Researcher: The target is the Ras-associating domain of Lachancea kluyveri adenylate cyclase: RRYAIRIFNIDDTFTTLSCTPNTTLQDMMPQLKRKFNVGQGSYQVSLKVGKLSKILRPTAKPILIQRRLLLLNGYLKSDPL

The starting antibody Fv, numbered sequentially along each chain, is: VH: EVQLVQSGAEVKKPGSSVKVSCKASGGSFEWAAFSWVRQAPGQGLEWMGGIFVFFDYVNYAQKFQGRVTITADESTSTAYMELSSLRSEDTAVYYCARKDFLPTEPSDSWGQGTLVTVSS VL: NFMLTQPHSVSESPGKTVTISCTRSSGSITSNNVYWYQQRPGSAPTTVIYRNKKRPSGVPDRFSGSIDSSSNSASLTISGLKTEDEADYYCQSYDLSTGSNVFGGGTKLTVL

This is the structural model for those sequences.
């Protein structure tokens, strides 16, 4: 089963990737580097939800994270902790 | 469904520190929030602080700021609370409590409590 | 910071209905969800109401929660009182200004 995920650059441009729930950021990194036309090096992907942020590990699975955040959307606004 | 098991009771001297553990089984540890709540003998519930594990986002009650440290270890599914510079008024049962952020059944779970006695 | 004020104690006979109030001292009670916890002697608290009025699985429908914005309060109502309902009850809400949780002082329910 394949899903679409949107990844943003620091300039707020984005690209959309097709992946599975088991696809890791490490799996996606070569394609991200090509689509954003960036050079060789280490790059990080961070997740931002309001003022909360997390630098994701290379083993992170973005589709699973996206699903969880969609389920949590209203809850975090009402009961932050 | 989610069970929280806390470390055993402790007897401490004033000025020392205590670290209480809260091991979770069941549910998602990564997407949980854990609160630490204490209850002095014959008194009500007092919130000390909490952590949202995924973001490593910690809030402390102002009263405990500077004396409490709350952490979580995802690899062992264990939340921790450490309280330093203990005083006799810190004698209490310390509870961990977990909220699941699933909107269909966000049930709270509480640990069994850990009695910390501070005496000279 | 705001405070949540509860009556110190309430009592009522089996089969009757009791209401426990939880009044917020500043800011609106509707700003954040209210939770209710039951604590029997010698036991850890358990949740009986979450997000103002919802019941966790296993909590009888004779427990209900409500919000009254005009009195700036939340209420826990227990109908058909049973002796096993004898416990301490705490309300709790979130204080957005300090990023902290606030518990009410607790109410001892006696079922006579």
């Amino acid at each position: 089963r394949r899903y679409a995920i949107r990844i943003f650059n620091i300039d707020d441009t984005f690209t959309t990737l097709s992946c599975t729930p088991n696809t890791t950021l490490q799996d996606m990194m070569p394609q991200l580097k090509r689509k954003f036309n960036v050079g060789q090096g280490s790059y990080q992907v961070s997740l931002k939800v309001g003022k909360l942020s997390k630098i994701l590990r290379p083993t992170a699975k973005p589709i699973l994270i996206q699903r969880r955040l969609l389920l949590l959307n209203g809850y975090l606004k009402s009961d932050p902790l | 469904e989610v069970q929280l098991v806390q470390s055993g009771a402790e007897v401490k001297k004033p000025g020392s520190s205590v670290k209480v553990s809260c091991k979770a089984s069941g549910g998602s540890f990564e997407w949980a929030a854990f609160s630490w709540v204490r209850q002095a003998p014959g008194q009500g519930l007092e919130w000390m602080g909490g952590i949202f594990v995924f973001f490593d986002y910690v809030n402390y009650a102002q009263k405990f700021q500077g004396r409490v440290t709350i952490t979580a270890d995802e690899s062992t599914s264990t939340a921790y609370m450490e309280l330093s510079s203990l005083r006799s008024e810190d004698t209490a049962v310390y509870y961990c409590a977990r909220k699941d952020f699933l909107p269909t059944e966000p049930s709270d779970s509480w640990g069994q409590g850990t009695l910390v006695t501070v005496s000279s | 910071n705001f405070m949540l004020t509860q009556p110190h104690s309430v009592s009522e006979s089996p089969g009757k209905t009791v209401t426990i109030s939880c009044t917020r001292s500043s800011g609106s009670i509707t700003s954040n969800n209210v939770y209710w916890y039951q604590q029997r002697p010698g036991s850890a608290p358990t949740t009986v109401i979450y997000r103002n009025k919802k019941r966790p699985s296993g909590v009888p429908d004779r427990f209900s929660g409500s919000i009254d914005s005009s009195s700036n309060s939340a209420s826990l109502t227990i109908s058909g009182l049973k002796t096993e309902d004898e416990a301490d009850y705490y309300c709790q809400s979130y204080d957005l200004s300090t990023g902290s949780n606030v518990f009410g002082g607790g109410t001892k329910l006696t079922v006579l």

Which site are we considering?

Modeller: A target surface comprising strand residues between L47 and K54, helical residues between I65 and S78, and the D79-P80-L81 tail. All structures and binding effects here are computed, not measured. The starting antibody has no reliable pose, so its contacts are unknown.

Researcher: Is it correct to say that light-chain L96S is predicted to outperform the starting design?

Modeller: Correct, slightly, and it becomes the running best. A small polar side chain replaces a greasy one in CDR-L3, but the pose remains too uncertain to explain the gain.

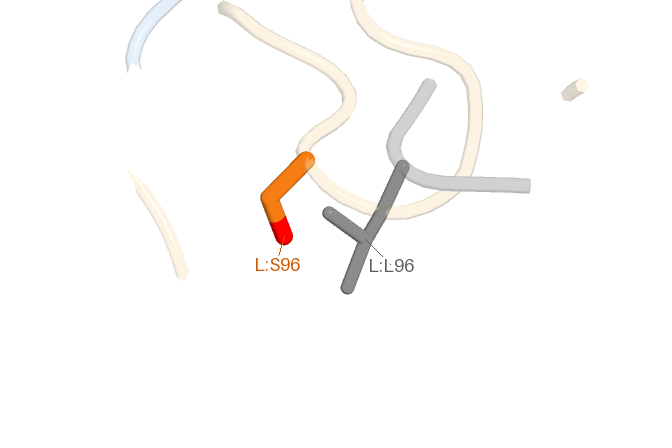
Light-chain L96S, with no target residue close enough to draw; close-ups show old side chains gray, new ones orange and target residues blue. In every panel, a dashed line is a polar contact in that particular model; the description keeps to bonds found in a majority of the models.

Researcher: Does heavy-chain Y57I, in CDR-H2, make this a weaker binder?

Modeller: Yes, slightly weaker in prediction, so tyrosine stays. Isoleucine gives up the ring and hydroxyl, but neither version is placed well enough to reveal a lost contact.

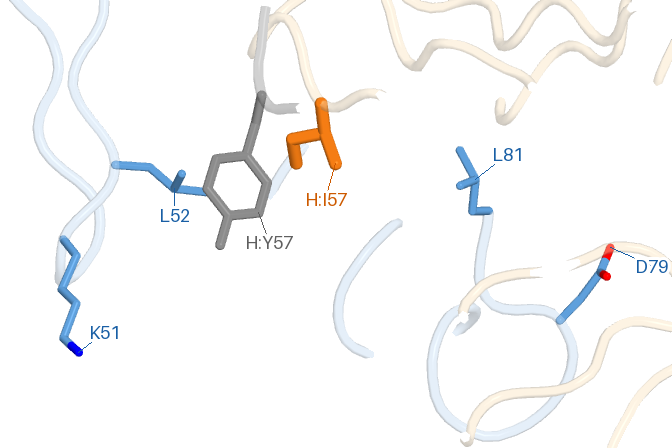
Heavy-chain Y57I with target K51, L52, D79 and L81.

Researcher: Do heavy-chain F54L, Y57I and L102F with light-chain N33M help or hurt?

Modeller: They hurt predicted binding and are dropped. They reshape hydrophobic surface across three loops, with no trustworthy pose to show which change matters.

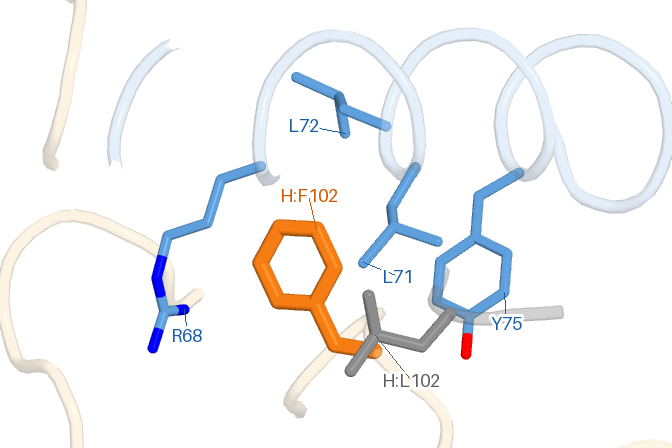
Heavy-chain L102F with target R68, L71, L72 and Y75.

Researcher: Up, down or flat: how do heavy-chain A32S and F52I with light-chain N33Y and G99N affect binding?

Modeller: Down, as modelled, so the running best stands. CDR-H2 loses a ring and CDR-L1 gains one, but their contacts are unresolved.

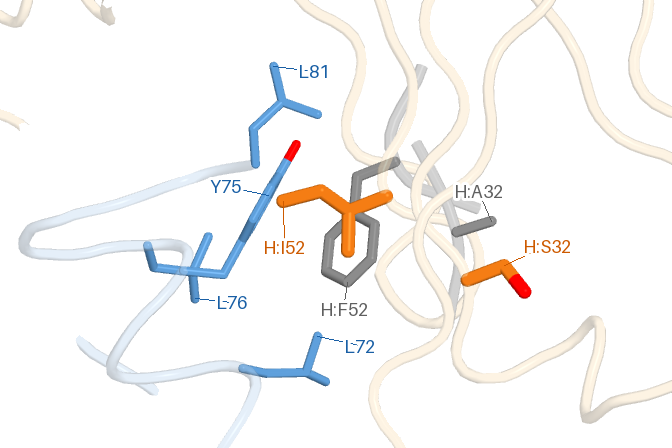
Heavy-chain F52I and A32S with target L72, Y75, L76 and L81.

Researcher: True or false: heavy-chain I51M, F52Y, F55E and L102W strengthen binding.

Modeller: False; predicted binding weakens, and none is kept. Replacing an aromatic with a charge in CDR-H2 could be costly, though four mutations and an uncertain pose make that a guess.

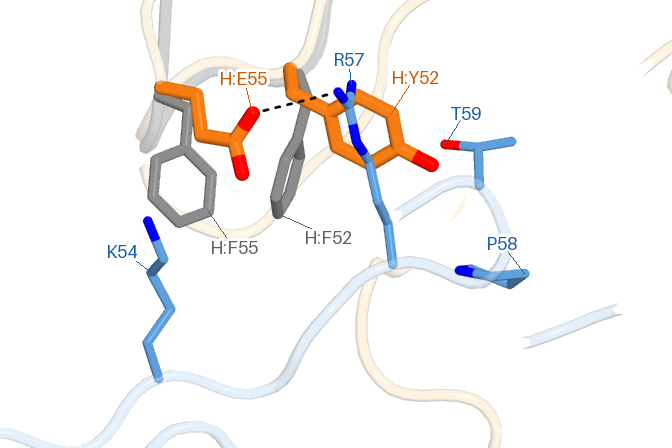
Heavy-chain F55E and F52Y, the old binder laid onto the new pose, with target K54, R57, P58 and T59.

Researcher: Does the mutant with heavy-chain F55W and D108A plus light-chain Y94S and N101D outperform the running best?

Modeller: Yes, it is predicted to, and all four carry forward. A credible pose emerges, with heavy-chain W55 against target L47, V49, L52, S53, K54 and L69. Light-chain S94 meets target P80, light-chain D101 grazes target P80 and L81, and heavy-chain A108 makes no lasting contact. The broad indole plausibly anchors the loop between strands and helix, though this mutant doesn't isolate it.

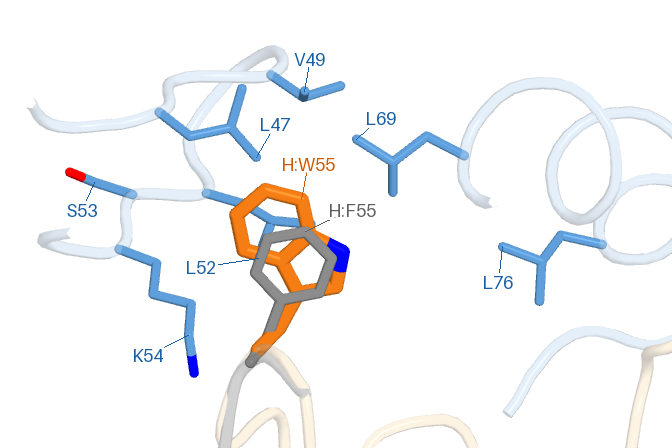
Heavy-chain F55W with target L47, V49, L52, S53, K54 and L69.

Researcher: Heavy-chain Y57 rests on target L81, and heavy-chain L102 on target R68. Is it correct that Y57T with L102Q outperforms the running best?

Modeller: Incorrect; predicted performance is on par, and neither is kept. Both replacements only brush the target. Light-chain N33 and S96 gain packing on target S78 and P80, perhaps offsetting the looser heavy-chain fit.

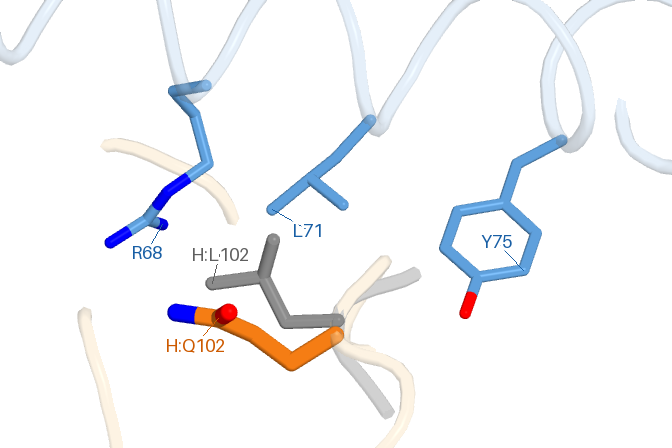
Heavy-chain L102Q with target R68, L71 and Y75.

Researcher: Take heavy-chain F52I, D56G and E105S with light-chain T98I. Only F52 has steady contacts, with target L72 and L81. Is this a weaker binder?

Modeller: No, a far stronger one in prediction, and the new running best. Heavy-chain I52 keeps both contacts and adds target L76; the other three still have no steady partner. Heavy-chain K99 gains a hydrogen bond to the target L81 backbone. Branched isoleucine may nest better among leucines, but it also appeared in an earlier losing mutant, so glycine's flexibility or removing two acids may matter too.

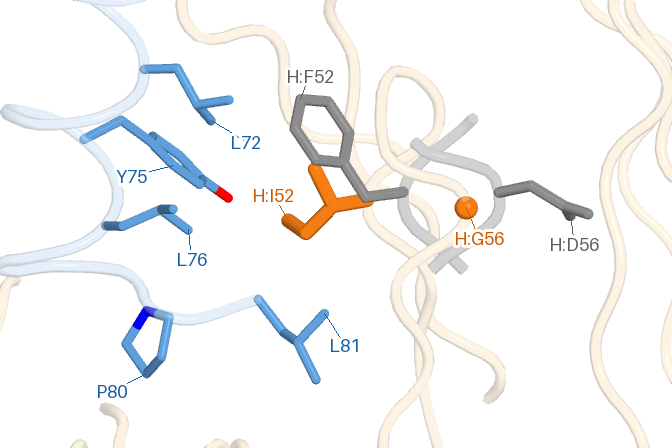
Heavy-chain F52I and D56G with target L72, Y75, L76, P80 and L81.

Researcher: Heavy-chain W55 covers the target's strands, and heavy-chain F101 touches target L72 and Y75. Light-chain N33 hydrogen-bonds to target S78 and D79, while light-chain G99 skims the tail. Do W55F, F101P, N33Y and G99D together help or hurt?

Modeller: They hurt predicted binding severely and are discarded. The pose is no longer reliable. Disturbing the strand, helix and tail contacts at once probably leaves too little support.

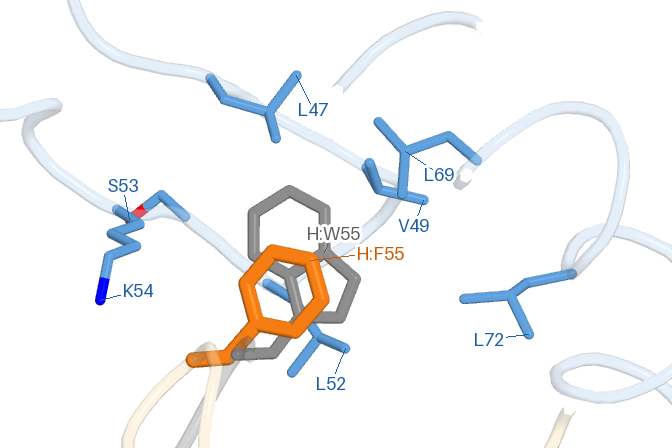
Heavy-chain W55F with target L47, V49, L52, K54, L69 and L72.

Researcher: Heavy-chain P103 touches target L71, while heavy-chain P106 has no stable contact. Up, down or flat for P103S with P106I?

Modeller: Slightly up in prediction, and both are kept. The serine loses its contact, but the isoleucine reaches target Y75, and light-chain Y35, Q92 and D101 settle against target P80. Removing two prolines may let CDR-H3 adjust its fit.

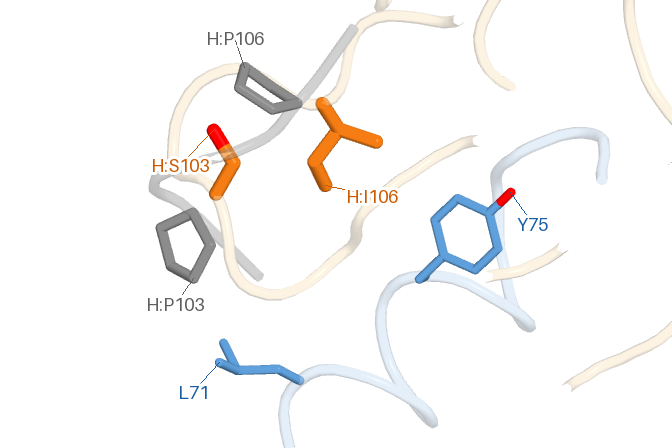
Heavy-chain P103S and P106I with target L71 and Y75.

Researcher: Heavy-chain Y57 now lacks any steady target contact. True or false: Y57S strengthens binding.

Modeller: True, predicted binding improves slightly, and serine carries forward. It has no steady partner either, so contacts don't explain the gain. Isoleucine here was slightly unfavorable, but in a different background.

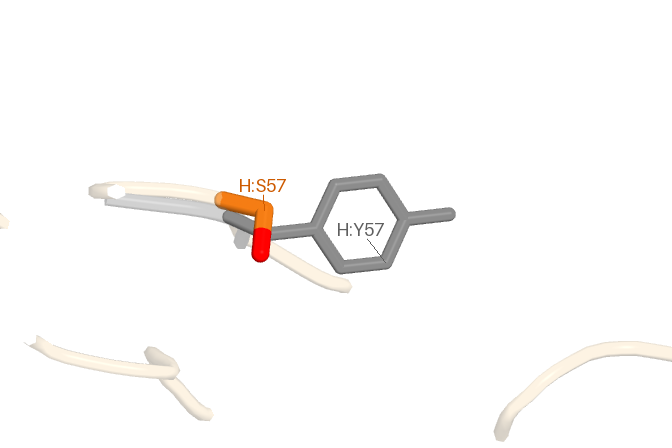
Heavy-chain Y57S, with no target residue near enough to draw.

Researcher: Heavy-chain W55 still lies on the target's strands and L69. Does W55F alone outperform the running best?

Modeller: No, it is predicted to underperform, so tryptophan stays. Phenylalanine touches the same residues and adds target L72, but the salt bridge from heavy-chain E30 to target K54 disappears. The larger indole probably fills this patch better: touching more residues need not mean fitting them well.

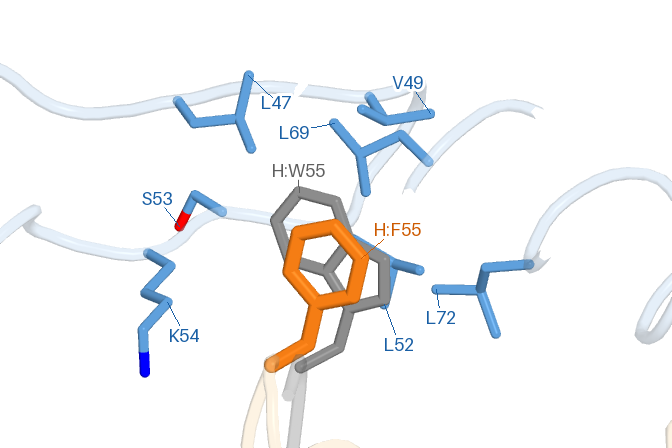
Heavy-chain W55F with target L47, V49, L52, K54, L69 and L72.

Researcher: Heavy-chain A32S, V58T and T104P and light-chain G99N all alter residues without steady target contacts. Is it correct that this mutant outperforms the running best?

Modeller: Correct, predicted binding improves, and all four are retained. The replacements form no lasting contacts either. They might stabilize useful loop shapes, but the interface offers no direct explanation.

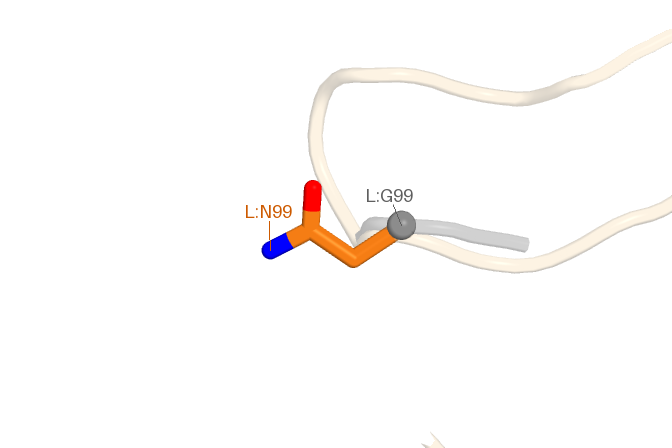
Light-chain G99N, with no target residue within drawing distance.

Researcher: Heavy-chain G50 just grazes target L81. Does G50L weaken binding?

Modeller: No, computed binding is essentially unchanged, and glycine stays. Leucine packs against target L81 and other contacts form, but heavy-chain I52, F54 and I106 lose target L76, I65 and Y75, respectively. The added bulk seems merely to redistribute packing.

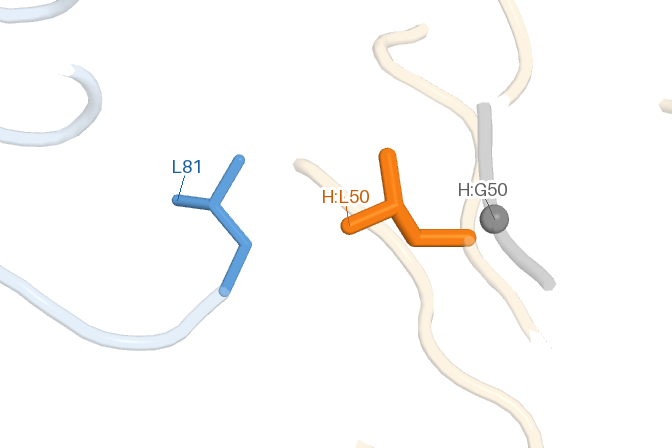
Heavy-chain G50L with target L81.

Researcher: Heavy-chain K99 lies against target Y75 and L81 and hydrogen-bonds to the target backbone at P80 and L81. Does K99G help or hurt?

Modeller: Neither, in prediction, so lysine remains. Glycine scarcely reaches the target, but heavy-chain W31 and F101 pick up target L72 and L76, and heavy-chain E74 forms a salt bridge with target R57. These may compensate, suggesting that a well-connected residue can be dispensable.

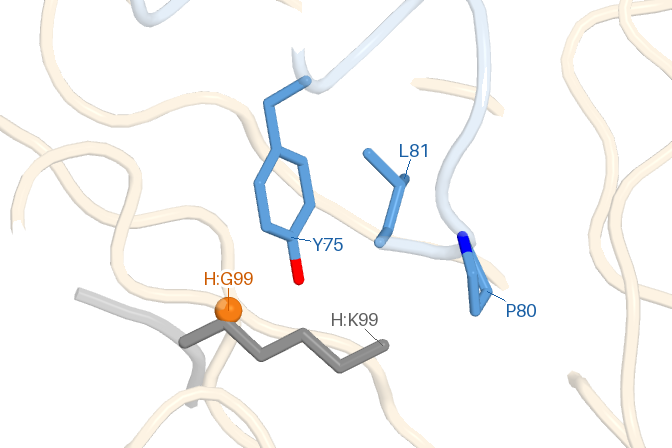
Heavy-chain K99G with target Y75, P80 and L81.

Researcher: Heavy-chain L102 leans on target R68, and light-chain S93 brushes target P80. Does L102Q with S93F outperform the running best?

Modeller: No, modelled binding is weaker, and both are dropped. Glutamine keeps the packing and adds a hydrogen bond to target R68, while phenylalanine still only brushes target P80. Elsewhere, some packing on target I65, K54 and D79 is lost. Since L102Q appeared in a neutral mutant, the bulky phenylalanine may be responsible, but neither mutation is isolated.

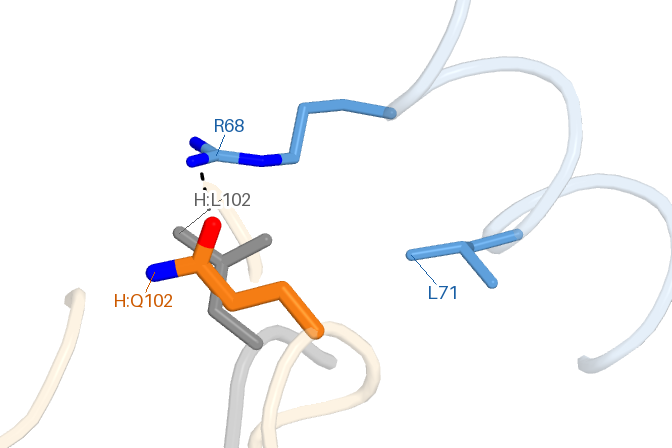
Heavy-chain L102Q with target R68 and L71.

Researcher: Which design is best overall?

Modeller: The one completed by heavy-chain A32S, V58T and T104P with light-chain G99N. It has a confidently modelled interface and is predicted to bind far better than the start: VH: EVQLVQSGAEVKKPGSSVKVSCKASGGSFEWSAFSWVRQAPGQGLEWMGGIIVFWGSTNYAQKFQGRVTITADESTSTAYMELSSLRSEDTAVYYCARKDFLSPSISASWGQGTLVTVSS VL: NFMLTQPHSVSESPGKTVTISCTRSSGSITSNNVYWYQQRPGSAPTTVIYRNKKRPSGVPDRFSGSIDSSSNSASLTISGLKTEDEADYYCQSSDSSINSDVFGGGTKLTVL

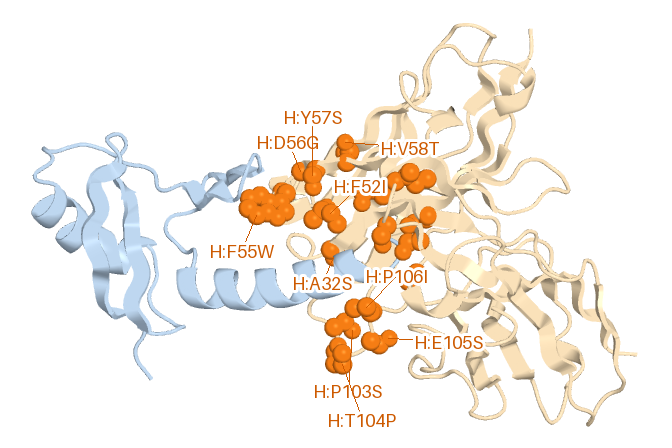
The final complex, target pale blue and binder pale orange, with side chains that differ from the start as orange spheres.

Researcher: What does this target want from a binder?

Modeller: The predictions favor hydrophobic coverage of its strands and helix. The clearest preference is tryptophan over phenylalanine at heavy-chain 55. Nearby, aromatic heavy-chain W31 and F54 cover target I65 and L69, while branched heavy-chain I52 fits among target L72, L76 and L81. Heavy-chain F101 and I106 supply nonpolar packing for target Y75.

They also favor polar partners around that core. Acidic heavy-chain E30 and E74 pair with target K54, and light-chain N33, Y35 and R51 offer target D79 hydrogen bonds and a positive charge. Light-chain Q92, S94 and D101 surround target P80, while heavy-chain S35 and K99 hydrogen-bond to the tail's backbone, although the lysine appears replaceable.

The predictions argue against shrinking heavy-chain W55 and, less certainly because the mutations came in groups, against a charge there, proline at heavy-chain 101, or bulky residues at light-chain 33 and 93. An extra contact is not expected to help if it displaces existing packing.